The target is a DUF6794 domain-containing protein from Methylococcaceae. Its binding site is mostly helical, with a band of hydrophobic side chains bordered by acidic ones, and the binder is a helical miniprotein of 94 residues.

Target sequence: MTEIWSALNREILQPPRKVDEAVDRLMLVMNNTERQSVASVEENELIEFHFCLGVAIRNAFGLHNPDSELLAACGTEIAPDDASVIIIKALWDRLQNEKLR

Starting binder: MSEAERALARLRRGEVSPSEAIAAARRHIAAFRELAGPSAAMYDEAGEHVLRRLRRLAANGQDEEFRRHFGRILNVFMFSERIQEIWVEPRERQ

Predicted complex (target, then binder):
Amino acid sequence: MTEIWSALNREILQPPRKVDEAVDRLMLVMNNTERQSVASVEENELIEFHFCLGVAIRNAFGLHNPDSELLAACGTEIAPDDASVIIIKALWDRLQNEKLR
Amino acid sequence: MSEAERALARLRRGEVSPSEAIAAARRHIAAFRELAGPSAAMYDEAGEHVLRRLRRLAANGQDEEFRRHFGRILNVFMFSERIQEIWVEPRERQ
């Protein structure tokens, strides 16, 4: 278990280069309760997750690096804050398309 | 954070008032702000949005929705903390 987890962490520690890849990585570690917590808000309420999830995404995925491939994938000259908004929205969209109650 | 989990459990059991839960949320938002770094402007806006909504739900007497939303915020906060531990932890301290 630990060895398999360590290998996954080493592979995942490279920043995702695309928004879909970033969402895939987030979902790899989300449990059902966390998924429901994100899925159950309205789109205009996603801003509330920036105090925590937005910070974590920016730090974990290297969005503060101006040469970030993921940052560029989010938009031309986009600020890291706005890039994390795009990623959170994409995560929320993915969860809307799943069968949720 | 275990404090957040304890706060949610206490709120669900009726041991914590909405005002006390809001104060706890404010403290957690302030504490997590250290991790926002130089991009703190949107962090502050997001934190205020959370507090404003919780205050509104409490003022409207919407106790069940207050507990539900507070729980959502805590769950996402715990997920965010786990992300920091899994993918950011190599740094000793910020």

Binder helix 4 runs along target V29, M30, F49, C52, L53 and A56, while helices 2 and 3 close around target F51. Target E34, E45, E48 and D81 line the edges. All structures here are computed rather than measured, as is every verdict on whether binding rises, falls or holds. Each variant is made from, and compared with, the best design so far, called the parent.

## Variant 1: position 32

Status of F to Y at position 32: predicted affinity is about that of the parent. Binder F32, in helix 2, rests against target F51, C52 and V55, whereas tyrosine, with its added hydroxyl, finds no lasting contact. The original contacts therefore appear dispensable. The parent keeps F32.

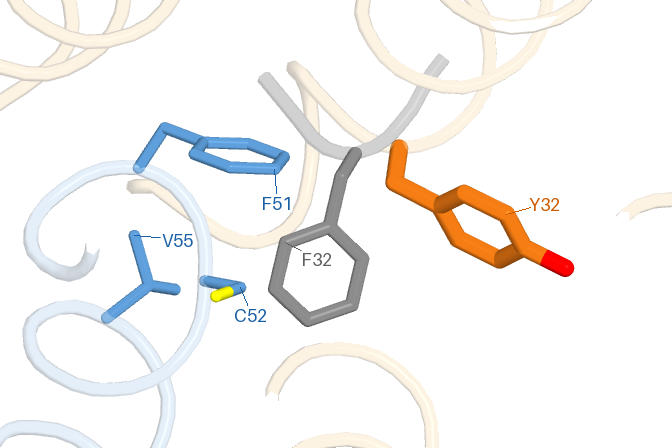
F to Y at position 32, with the old side chain in gray, the new one in orange and target F51, C52 and V55 in blue. These views use one predicted model apiece and draw its polar contacts as dashes; the text follows the consensus of the predictions, so the two can differ.

## Variant 2: positions 46 and 50

Against the target, the variant with A to L at position 46 and V to Q at position 50 is predicted to perform far worse than the parent. Both helix 3 residues still touch target F51, but position 46 loses target I47 and H50, and position 50 loses target E48. Binder M42 also leaves target D81 and V85, and binder H49 loses its hydrogen bond to target E48. Larger side chains may keep the helix from seating closely, though neither mutation can be blamed alone. Both are dropped.

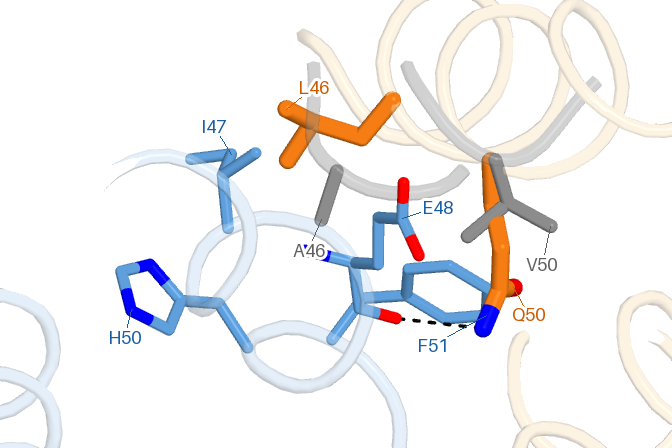
A to L at position 46 and V to Q at position 50, with target I47, E48, H50 and F51.

## Variant 3: position 80

S to R at position 80 likely disfavors complex formation, and strongly. Binder S80, in helix 4, lies against target C52 and hydrogen-bonds to the backbone of target L53. The arginine variant cannot be placed reliably. A serine reaches the opposing backbone only at close range, so there is probably no room for a long, charged replacement. S80 stays.

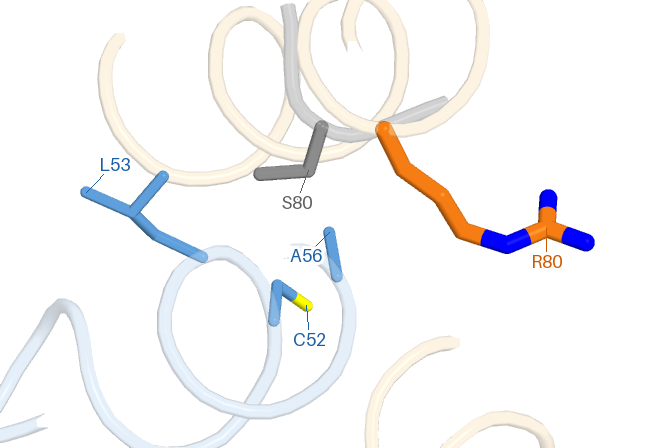
S to R at position 80, with target C52, L53 and A56.

## Variant 4: position 69

H to Q at position 69 seems to diminish predicted affinity. Binder H69, in helix 4, hydrogen-bonds to target E48, while glutamine settles on no partner. New contacts elsewhere, including binder R72 against target V41, apparently do not make up for that bond. The parent retains H69.

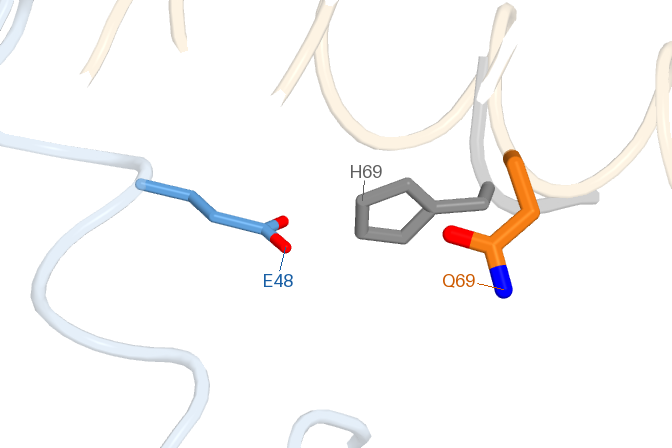
H to Q at position 69, beside target E48.

## Variant 5: positions 73 and 83

With I to P at position 73 and I to W at position 83, the modelled bond with the target is far weaker than in the parent. In helix 4, binder I73 meets target F49 and F51, and binder I83 meets target A56. Neither replacement has a dependable modelled position. Proline may disrupt the helix and tryptophan may crowd the interface, but their effects cannot be separated. Neither is kept.

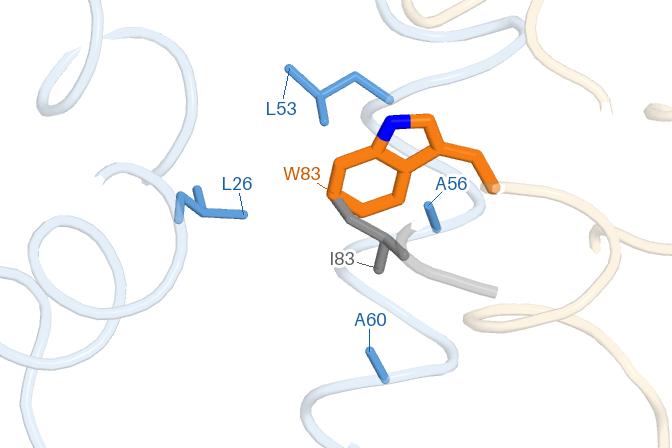
I to W at position 83, laid onto the parent's pose, with target L26, L53, A56 and A60.

## Variant 6: position 42

The binder bearing M to R at position 42 is expected to stick to the target about as well as the parent. Arginine preserves this helix 3 position's contacts with target H50, D81 and V85 and adds a salt bridge to target D82. The cost of drawing charged groups out of water may cancel that gain. M42 remains.

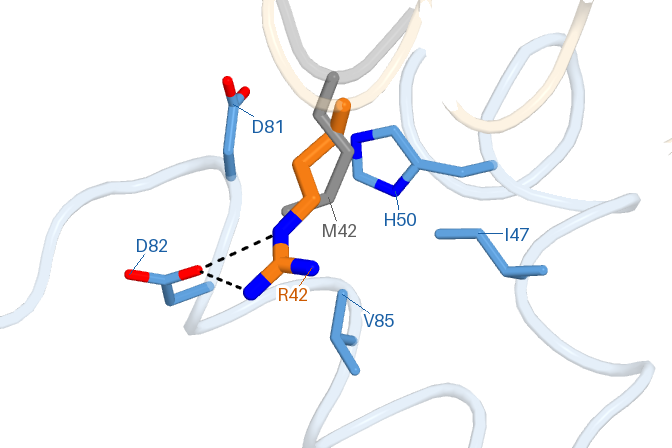
M to R at position 42, with target I47, H50, D81, D82 and V85.

## Variant 7: positions 79 and 92

Status of F to A at position 79 with E to R at position 92: predicted affinity improves over the parent. Binder F79, in helix 4, touches target L26, V29, M30, E34 and L53, while alanine reaches only M30 and E34. Its neighbors gain, however: binder N75 meets target E34, binder I83 meets target V29, and binder Q84 hydrogen-bonds to target N59.

Removing the ring may let the helix settle more snugly. Position 92 has no stable contact either way, but its charge reversal could suit the acidic site from a distance, so the credit belongs to the pair. This variant becomes the parent.

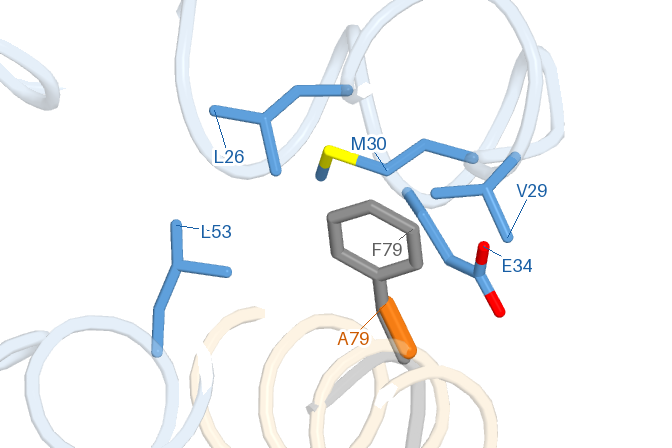
F to A at position 79, with target L26, V29, M30, E34 and L53.

## Variant 8: position 79

Against the target, the variant with A to Q at position 79 is predicted to perform far worse than the parent. Alanine fits against target M30 and E34, whereas glutamine yields no trustworthy arrangement. A plausible reason is the cost of burying a polar amide in a largely hydrophobic patch. The mutation is discarded.

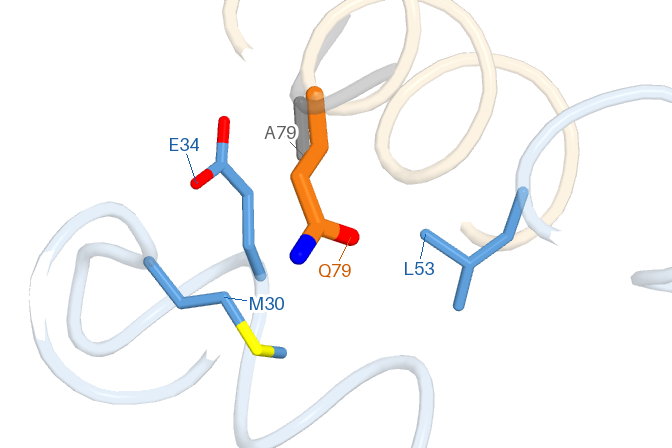
A to Q at position 79, with target M30, E34 and L53.

## Variant 9: positions 32 and 39

F to L at position 32 with S to D at position 39 likely leaves complex formation about unchanged. Leucine gives up the ring's contacts with target C52 and V55. In a binder loop, S39 hydrogen-bonds to target D81, and aspartate instead puts a like charge beside that acid. Both changes look costly, so the neutral result suggests that these positions contribute little. The parent is unchanged.

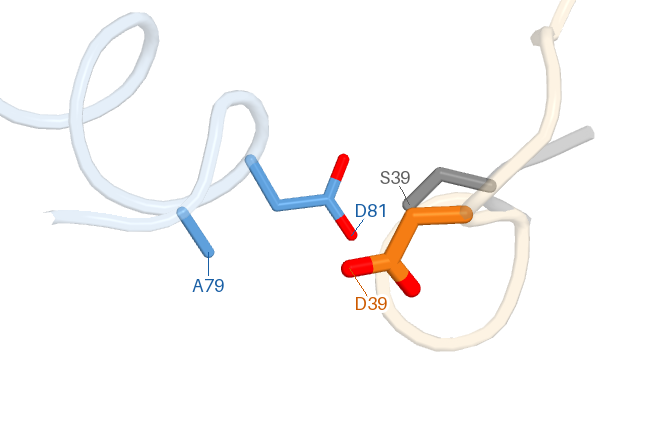
S to D at position 39, with target A79 and D81.

## Variant 10: position 78

M to I at position 78 seems to enhance predicted affinity. Both side chains, in helix 4, only graze target E34. Binder R82 gains a contact with target V29, but the contacts do not clearly explain the improvement. I78 is carried forward in the new parent.

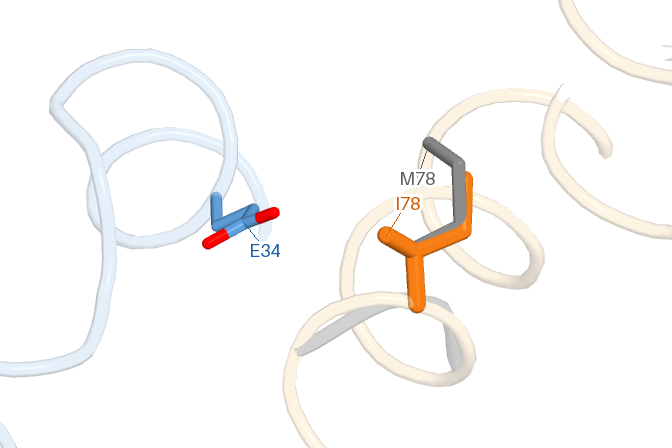
M to I at position 78, near target E34.

## Variant 11: positions 77 and 83

With F to G at position 77 and I to Y at position 83, the modelled bond with the target is weaker than in the parent. Glycine loses the ring's contact with target F51 and merely brushes target C52. Tyrosine keeps target V29, trades target A56 for M30 and L53, and hydrogen-bonds to target E34. Meanwhile, binder N75 and A79 lose their packing against target E34 and M30, respectively. Glycine may loosen helix 4, or tyrosine may displace its neighbors. Both are dropped.

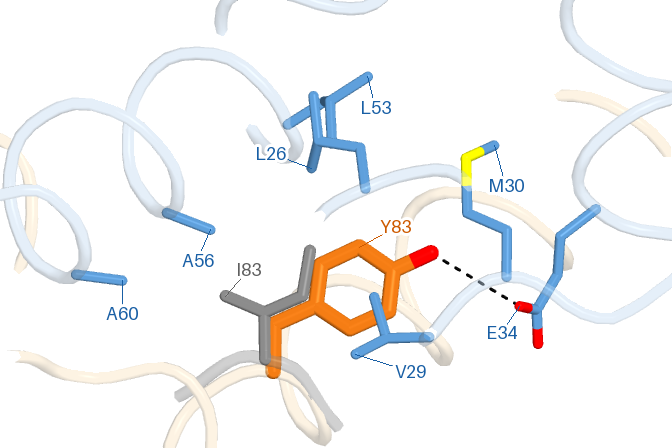
I to Y at position 83, with target L26, V29, M30, E34, L53, A56 and A60.

## Variant 12: position 77

The binder bearing F to S at position 77 is expected to hold the target about as well as the parent. Phenylalanine leans on target F51, while serine only skims F51 and C52. The ring thus appears unnecessary, and its loss alone probably does not explain the previous variant. The parent stays as it is.

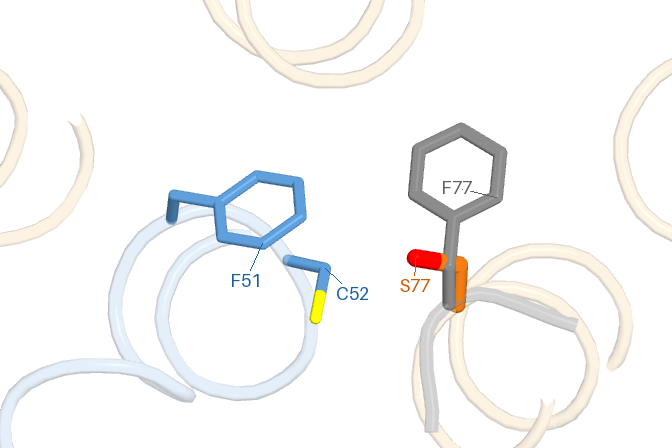
F to S at position 77, with target F51 and C52.

## Variant 13: position 79

Status of A to L at position 79: predicted affinity is roughly retained. Leucine adds target V29 and L53 to alanine's contacts, but binder R82 and I83 lose their packing against target V29, as does binder N75 against target E34. As with phenylalanine, bulk here seems to win contacts at its neighbors' expense. Since leucine is tolerated and the similarly sized glutamine is not, polarity probably explains that difference. Binder A79 stays.

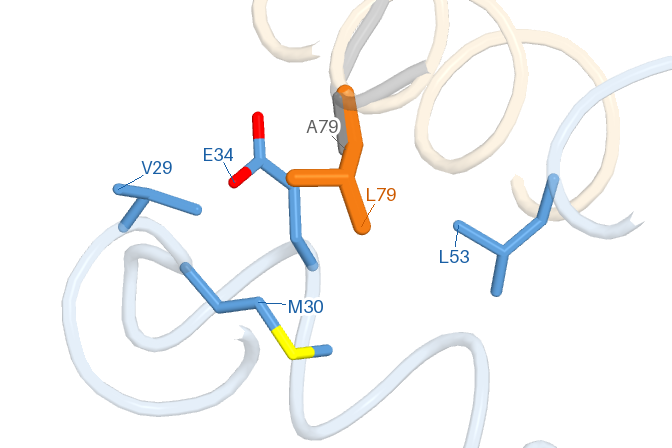
A to L at position 79, with target V29, M30, E34 and L53.

## Variant 14: position 75

Against the target, the variant with N to P at position 75 is predicted to perform far worse than the parent. Binder N75 touches target E34 and hydrogen-bonds to target S37. Proline touches target T33, E34 and S37 but cannot make that bond, and it lacks the backbone NH that a regular helix needs. Binder M42 and A46 also lose contacts, suggesting that a distortion of helix 4 spreads to helix 3. N75 is retained.

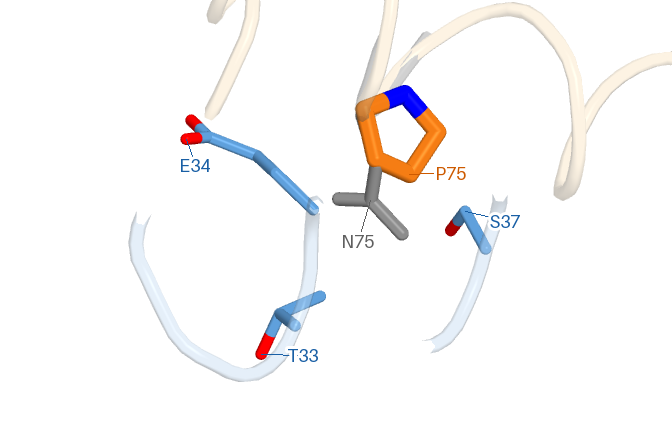
N to P at position 75, with target T33, E34 and S37.

## Variant 15: position 39

S to N at position 39 likely has little effect on complex formation. Serine's hydrogen bond to target D81 gives way to a glancing contact, again suggesting that this loop interaction matters little. The parent keeps S39.

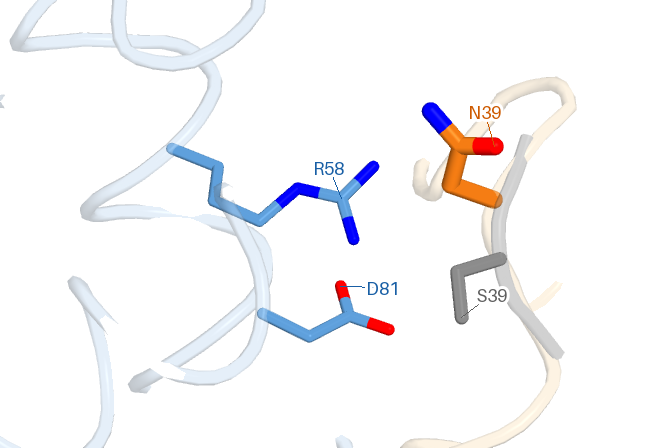
S to N at position 39, with target R58 and D81.

## Variant 16: position 77

F to V at position 77 seems to enhance predicted affinity. Where the parent's phenylalanine meets only target F51, valine nestles against both F51 and C52, and binder R72 gains target V41. A compact hydrophobic side chain may fill this space better than either a large ring or a small, polar serine. The mutation is kept.

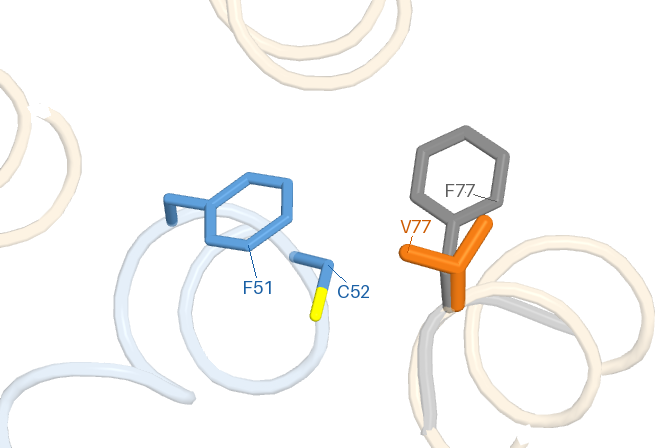
F to V at position 77, with target F51 and C52.

## What the target wants

Variant 16 is the best design overall, with a confidently modelled interface and far better predicted binding than the start. It carries F to V at position 77, M to I at position 78, F to A at position 79 and E to R at position 92.

Final binder: MSEAERALARLRRGEVSPSEAIAAARRHIAAFRELAGPSAAMYDEAGEHVLRRLRRLAANGQDEEFRRHFGRILNVVIASERIQEIWVEPRRRQ

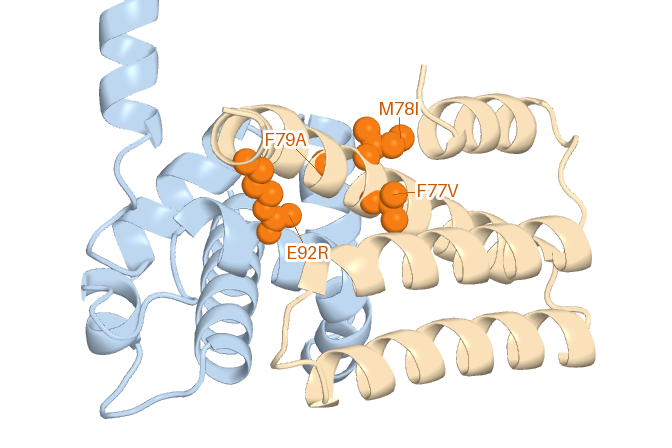
The final complex, with the target in pale blue, the binder in pale orange and side chains that differ from the start as orange spheres.

The predictions favor an unbroken helix 4 lying close along the target's hydrophobic band. Binder I73, V76 and V77 cover the patch around target F49, F51 and C52, while binder I83 and W87 extend the interface to target V29, A56, A60 and F61. From helix 3, the small binder residues A46 and V50 flank target F51.

Modest size is favored at the center of the binder's face: valine at 77, alanine at 79 (with leucine tolerated) and serine at 80. Around that center, the favored designs keep polar partners, with binder H49, R53 and H69 engaging target E48, binder N75 bonding to target S37, and binder R82 pairing with target E34. Binder positions 32, 39 and 42 accept the replacements tried without benefit.

The predictions argue against glutamine at binder position 69 or 79, arginine at 80 and proline within helix 4. Larger residues at 46 and 50, glycine at 77 and aromatic rings at 83 also call for caution, although they appear only in paired mutations. Overall, side chains that let their neighbors reach the target tend to fare better than those that simply add contacts of their own.